# Antibody Fv variants against a DUF4224 domain-containing protein

Target, a DUF4224 domain-containing protein from Betaproteobacteria: MNPTLTASELEAITGYRTPSRQLQTLHDRGFTRAYRNRLGEVVLERPHYDAVCRGEYARTNQTRPTVNTTFLRRAA

Starting Fv, numbered sequentially along each chain: VH: EVQLVESGGGLVQPGGSLRLSCAASGFTSSTYITHWVRQAPGKGLEWVASILSYSGSTSYADSVKGRFTISADTSKNTAYLQMNSLRAEDTAVYYCARLLRTPSSDSDPVHYPYYWGQGTLVTVSS VL: DIQMTQSPSSLSASVGDRVTITCRASQSIDPFLAWYQQKPGKAPKLLIYSASNLQSGVPSRFSGSRSGTDFTLTISSLQPEDFATYYCQQYYGAGFALTFGQGTKVEIK

Co-folded model of the target and the binder:
């Protein structure tokens, strides 16, 4: 298991090949520790990905709900 | 041809368990994301869980965290949803869906359709 | 989390009518929006992906468009087989939560 998400995984989860668009998508989704390395490649650490997806990592400057609250907000 | 087939649904009492399977065939991509989505009778579509193909990294809706576990066996091209501590509100048709990446897309953004299975019914009642 | 507000919740229309259904995203989701048709007892059927791309085998009377965070599904001339429930679905950052609109039931007038 790679410690960071692979290029293929980043493309699949962001829908972009372009690193700047990948990074914006990740930041918009609460992956605030995602960054670009010196080669311009996006780096997303798997523990950070997992923590955000579990709802354990709060966004510091966002008012939107974190990961997976859609069911609590559904109109019934 | 691309196909997703869900199985394992049935009638279960509250507090019980079921394991759903999503068997995939005809997919050519080595990287994909499998989702479980459910629909209660007469209600809309509701995302449940997701898994990345390589790592097994997962995400869950708040309503199922700690009760449901998504997993995958890539050698069988099959995903699973283990559902424990079932409640009446978990009664639904459960669909699996997978993002289909087109092999020839060079555009940015990359344009993908989703494929869906036919669903499997889970009924939780006394 | 990204919320999708779909409207209307239902509508009545006649064969031949132009039907428009809208979804608004609570933030930018770029073009990563799909439209589905669902008939009772059936799985959702994909109509439009990436906001405006028509899925193979879907009639050309269906179209999708985007203006900022507003997304529109249009049926240019409603047919008898088009009476169904329609859902939008965002998949921005597709490895995360998917979010659906609450649905629009299109009924015969």

All structures and binding effects here are computed rather than measured, and they may be mistaken.

## The light chain beside target Tyr16

VL Phe32→Tyr + VL Gly93→Ala is predicted to bind far more weakly than the starting design. In CDR-L1, Phe32 originally rests against target Gly15 and Tyr16, while Gly93 in CDR-L3 only grazes target Ile13, Thr14 and Thr25. The variant has no reliable pose. Both changes add bulk, so crowding is plausible, but neither can be singled out.

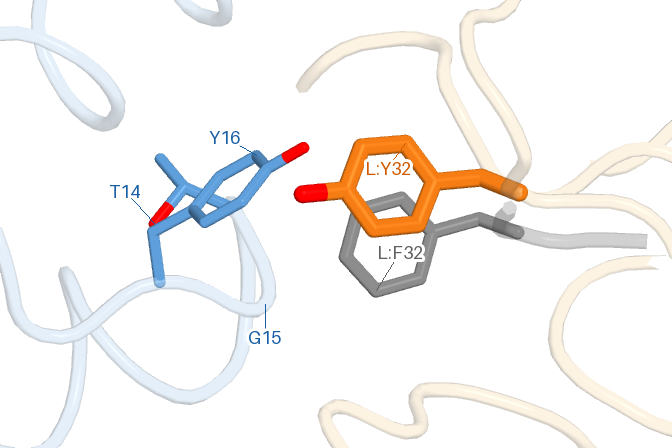
VL Phe32→Tyr, overlaid on the earlier pose near target Thr14, Gly15 and Tyr16, with the old side chain gray, the new one orange and target residues blue. These views use one predicted model apiece and draw its polar contacts as dashes; the text follows the consensus of the predictions, so the two can differ.

## CDR-H2 near target Cys53 and Arg46

VH Ser59→Gly is expected to hurt. The serine packs against target Cys53, which glycine scarcely reaches. A hydrogen bond appears between VH Tyr112 and the backbone of target Glu11, but apparently does not offset the lost packing or the added loop flexibility.

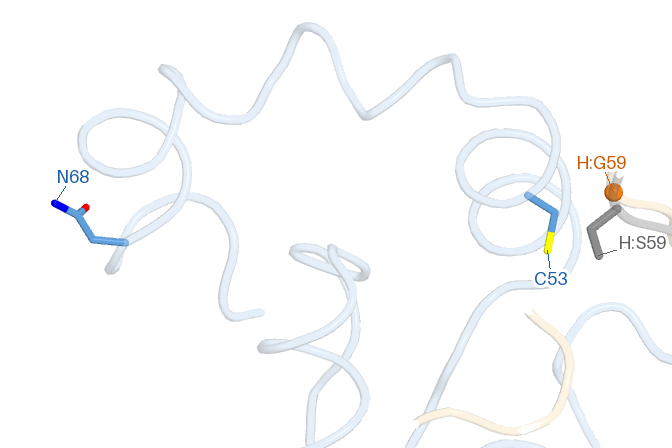
VH Ser59→Gly with target Cys53 and Asn68.

With VH Ser55→Met, predicted binding is much weaker. This CDR-H2 serine lies against target Met1 and Arg46 and hydrogen-bonds to the arginine. The methionine variant cannot be placed with confidence. The site may need a short side chain with a hydroxyl, and methionine offers neither feature.

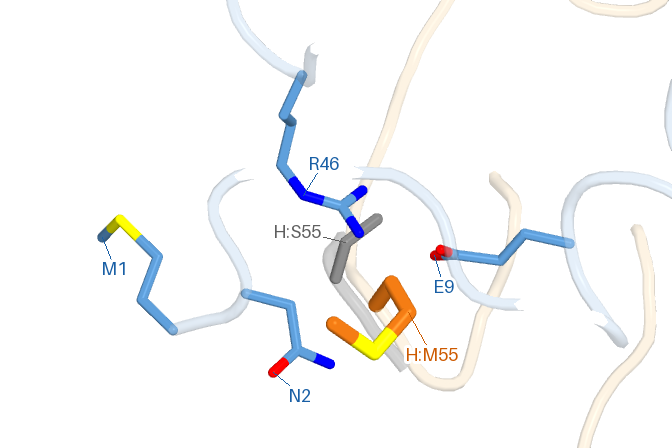
VH Ser55→Met with target Met1, Glu9 and Arg46.

VH Ser55→Lys + VL Phe96→Ser is expected to hurt severely, and it too lacks a dependable pose. Lysine would put a long, positive side chain beside target Arg46, while serine removes the CDR-L3 ring that contacts target Arg29 and Phe31. Either could be responsible, although the methionine result already suggests that VH position 55 tolerates length poorly.

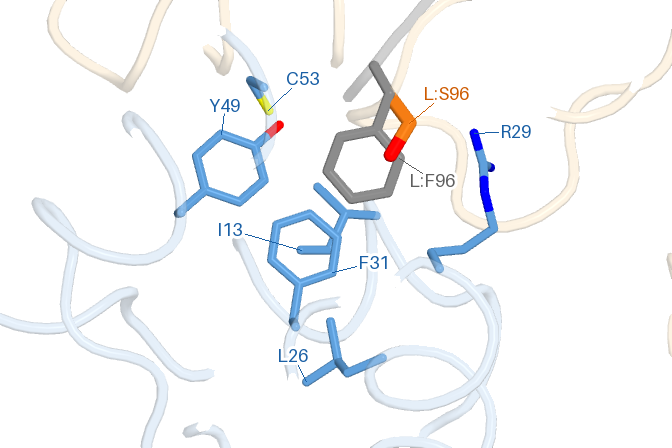
VL Phe96→Ser with target Ile13, Arg29, Phe31 and Tyr49.

## The CDR3 loops at target Arg17 and Arg29

VH Asp106→Glu + VL Phe96→Val is predicted to bind more tightly. Valine keeps the packing against target Arg29 and Phe31, so an aromatic ring seems unnecessary there. In CDR-H3, Asp106 only brushes target Arg17, and glutamate makes no persistent contact. Nearby, VH Asp108 gains packing on Arg17 as VH Ser105 loses its backbone hydrogen bond to it. These shifts do not clearly explain the gain or divide the credit. Both changes are carried forward.

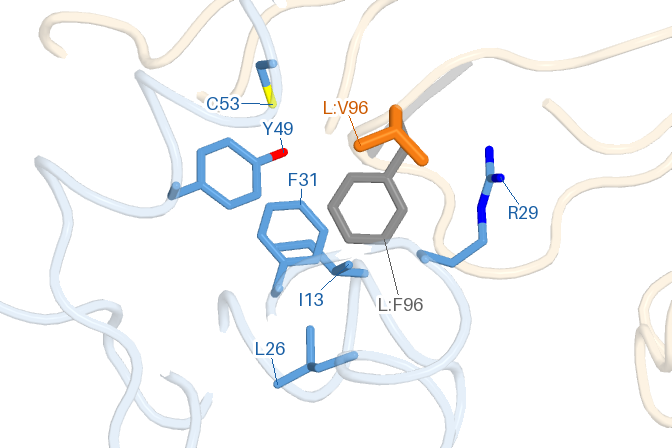
VL Phe96→Val with target Ile13, Arg29, Phe31 and Tyr49.

Against this new best design so far, VL Tyr92→Asn is expected to hurt greatly. The CDR-L3 tyrosine lies across target Thr25, Asp28 and Arg29, hydrogen-bonding to Asp28 and, through its backbone, to Arg29. No credible pose emerges with asparagine, which is probably too short to cover this helical surface and still reach Asp28.

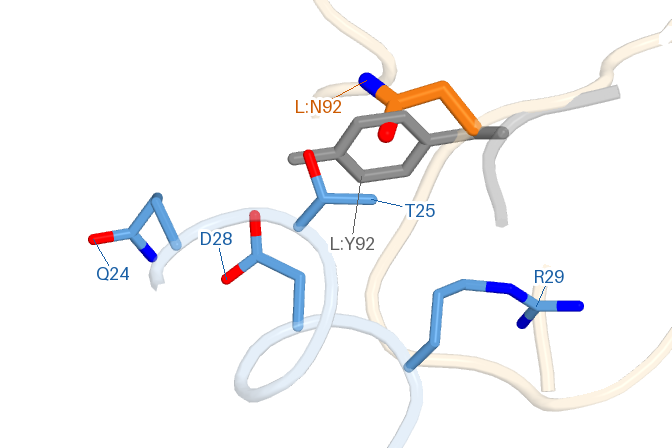
VL Tyr92→Asn, overlaid on the earlier pose beside target Thr25, Asp28 and Arg29.

## CDR-H2 and CDR-L3 around target Tyr49 and Arg29

Much weaker binding is predicted for VH Leu52→Gly + VH Pro109→Ser. Leu52 in CDR-H2 packs against target Ile13 and Tyr49, and Pro109 in CDR-H3 against target Tyr16. The variant's placement is uncertain. Each change removes nonpolar surface and may loosen its loop, and their separate costs are unknown.

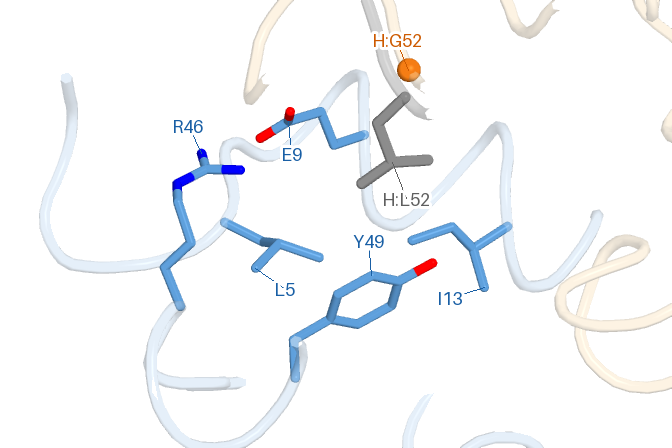
VH Leu52→Gly, overlaid on the earlier pose among target Glu9, Ile13 and Tyr49.

VL Ala97→Ser is expected to help. Alanine can hydrogen-bond to target Arg29 only through its backbone, whereas this CDR-L3 serine also bonds to Arg29 and brings a hydroxyl suited to an arginine neighbor. Further hydrogen bonds appear from VH Ser55 to target Glu9 and between the backbones of VL Gly93 and target Ile13, so the benefit may be spread across the interface. The change is retained.

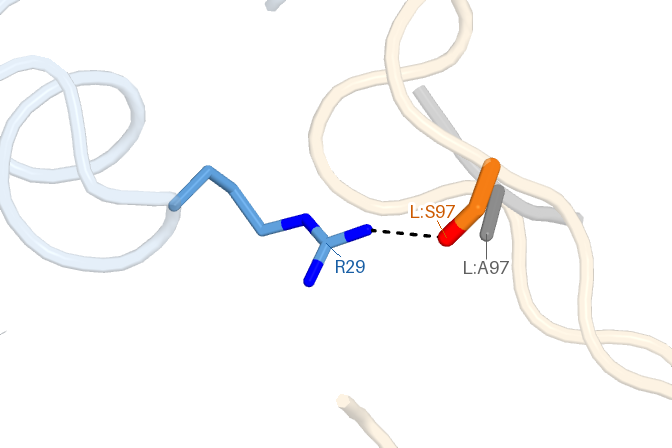
VL Ala97→Ser with target Arg29.

The pair VH Ser59→Asp + VL Gly95→Tyr is predicted to bind much more weakly than the best design so far. Ser59 contacts target Cys53, and the backbone of Gly95 in CDR-L3 hydrogen-bonds to target Tyr49. The variant yields no trustworthy pose. A large ring may not fit where the backbone approaches so closely, or a charge may be unwelcome beside Cys53.

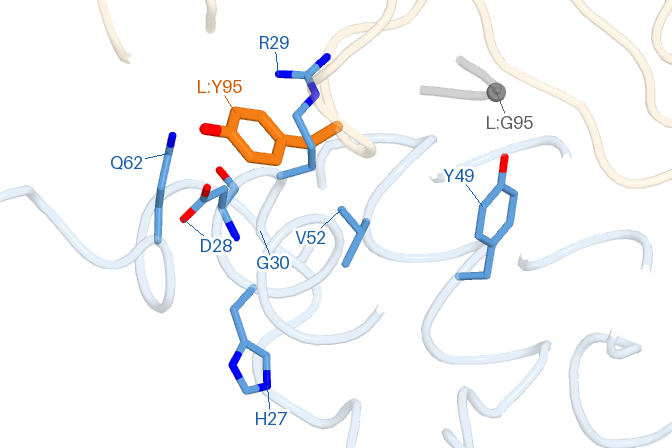
VL Gly95→Tyr, overlaid on the earlier pose near target Asp28, Arg29 and Tyr49.

For VH Ser57→Leu, the prediction is tighter binding. The CDR-H2 serine hydrogen-bonds to target Arg46 and Asp50 and touches Tyr49. Leucine gives up both bonds and packs against target Leu5, Arg46 and Tyr49. Its neighbors adjust: VH Leu52 trades target Tyr49 for Glu9, while VH Tyr54 and Ser55 lose their Glu9 contacts. Covering this nonpolar patch is evidently worth more than the polar bonds, and leucine joins the best design so far.

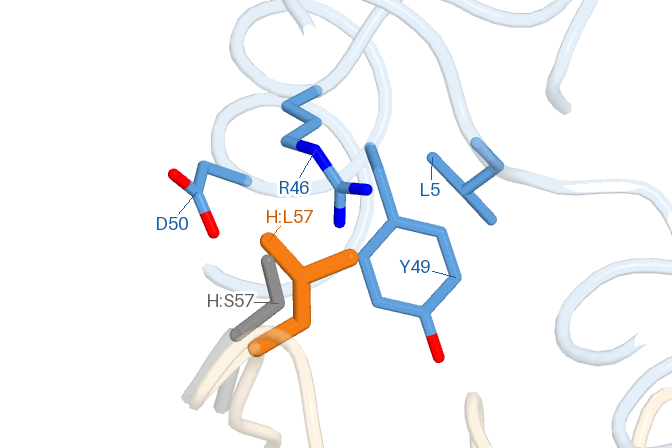
VH Ser57→Leu with target Leu5, Arg46, Tyr49 and Asp50.

## Side-chain size around target Ala12, Tyr16 and Tyr49

VH Tyr112→Trp leaves predicted binding about the same. The CDR-H3 tyrosine packs on target Glu11 and Ala12, whereas tryptophan contacts only Ala12. The larger ring seems to be accommodated without adding anything useful, and tyrosine stays.

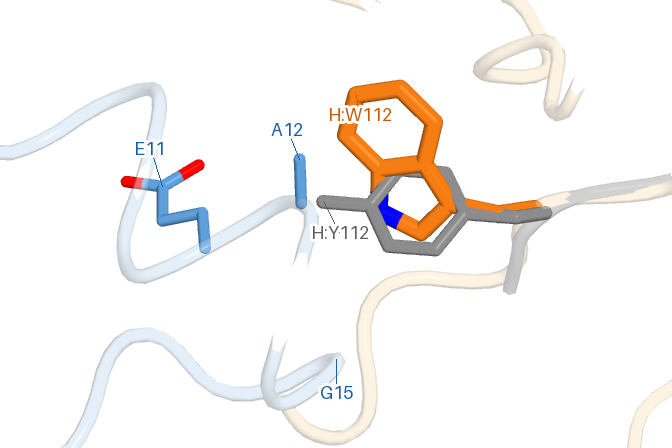
VH Tyr112→Trp with target Glu11, Ala12 and Gly15.

VH Leu57→Trp is expected to hurt substantially. Of leucine's target partners, tryptophan keeps Tyr49 but loses Leu5 and Arg46. VH Tyr112 also comes away from target Glu11. The broad, rigid indole probably cannot settle into the space that leucine fills.

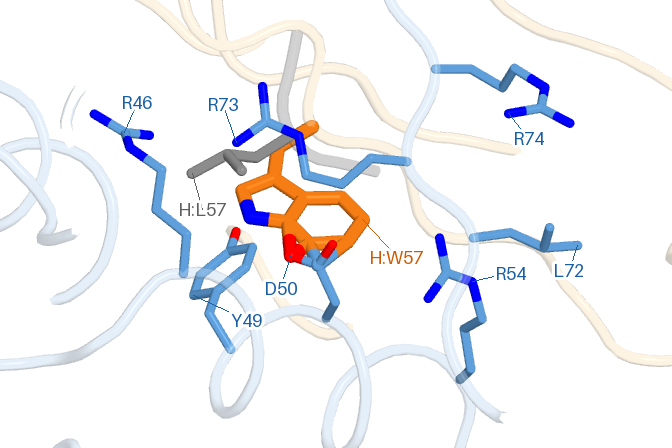
VH Leu57→Trp with target Arg46, Tyr49 and Asp50.

A large drop in binding is predicted for VL Phe32→Trp. Tryptophan still packs on target Tyr16 and adds a hydrogen bond to it, but loses Gly15. Although the VL Gly93 backbone gains a hydrogen bond to target Arg29, VH Ser105 loses its bond to target Arg17, which had returned in the best design so far, and VH Asp108 stops packing there. The bigger ring may disturb how CDR-H3 meets this target loop. A size limit would also fit the earlier variant containing VL Tyr32.

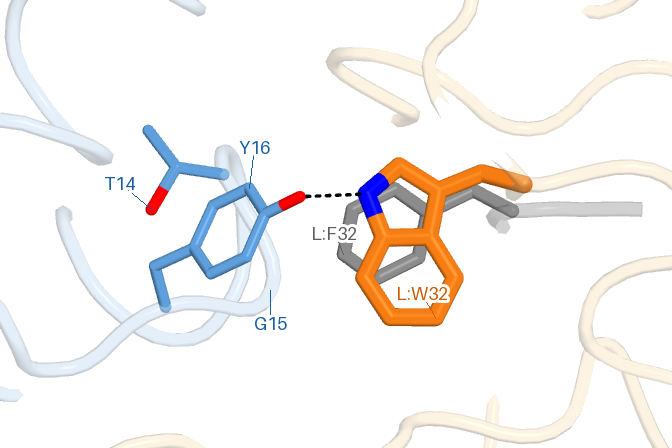
VL Phe32→Trp with target Thr14, Gly15 and Tyr16.

The variant VH Ile33→Ser is predicted to bind more weakly. In CDR-H1, isoleucine meets target Ala12 and Ile13, while serine holds no lasting contact. VH Thr31 also loses its packing on target Ser8 and Glu9, and VH Leu52 on Glu9. This hydrophobic contact appears to help seat the neighboring residues along the helix.

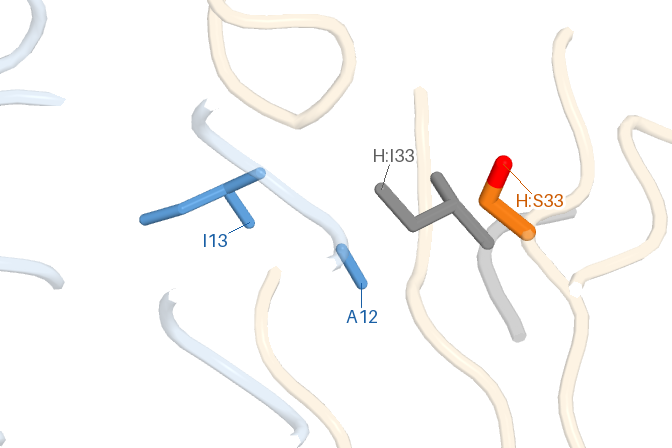
VH Ile33→Ser with target Ala12 and Ile13.

VH Leu57→Phe is expected to hurt badly. Phenylalanine packs on target Arg46, Tyr49 and Asp50 but misses Leu5, and the VH Ser105 backbone bond to target Arg17 disappears. Serine, tryptophan and phenylalanine all lack leucine's contact with Leu5, which suggests that shape matters here as well as hydrophobicity.

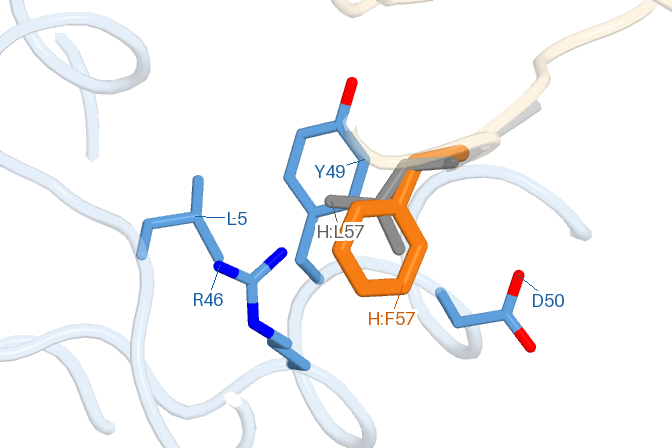
VH Leu57→Phe with target Leu5, Arg46, Tyr49 and Asp50.

## The interface as a whole

The best design overall carries VH Ser57→Leu + VH Asp106→Glu + VL Phe96→Val + VL Ala97→Ser. It is predicted to bind far more tightly than the starting design, with a confidently modelled interface.

Final Fv: VH: EVQLVESGGGLVQPGGSLRLSCAASGFTSSTYITHWVRQAPGKGLEWVASILSYSGLTSYADSVKGRFTISADTSKNTAYLQMNSLRAEDTAVYYCARLLRTPSSESDPVHYPYYWGQGTLVTVSS VL: DIQMTQSPSSLSASVGDRVTITCRASQSIDPFLAWYQQKPGKAPKLLIYSASNLQSGVPSRFSGSRSGTDFTLTISSLQPEDFATYYCQQYYGAGVSLTFGQGTKVEIK

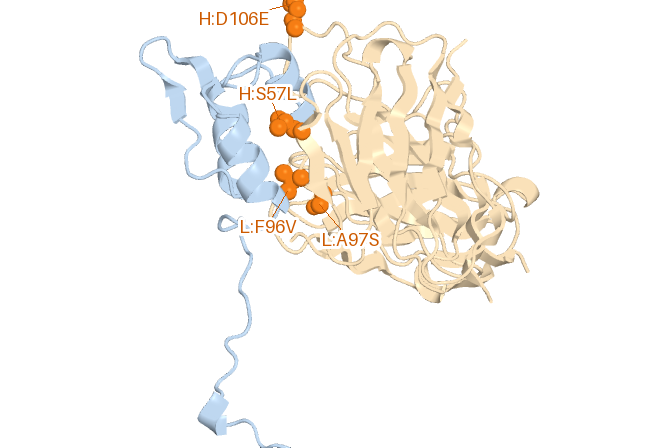
The final complex, with the target pale blue, the Fv pale orange and side chains that differ from the start as orange spheres.

The predictions favor medium-sized aliphatic side chains on the target's nonpolar patches: VH Ile33 against Ala12 and Ile13, and VH Leu57 against Leu5, Arg46 and Tyr49. VH Leu52 and VL Val96 fit this pattern, though each was tested only in paired changes. Small hydroxyl-bearing residues suit VH positions 55 and 59, beside target Arg46 and Cys53, and VL position 97, beside target Arg29.

Aromatic rings are favored at VL Tyr92, spanning target Thr25, Asp28 and Arg29, and at VL Phe32, against target Gly15 and Tyr16. That same target loop is held by VL Asp30 and by VH Asp108, Pro109 and Val110, whose individual importance is untested. Tyrosine and tryptophan fare alike at VH position 112.

The predictions argue against rings at VH position 57, long side chains at VH position 55, tryptophan at VL position 32, and trimming VH Ile33, VH Ser59 or VL Tyr92. Enlarging VL Gly93 or Gly95 also looks risky, although that evidence comes only from paired changes.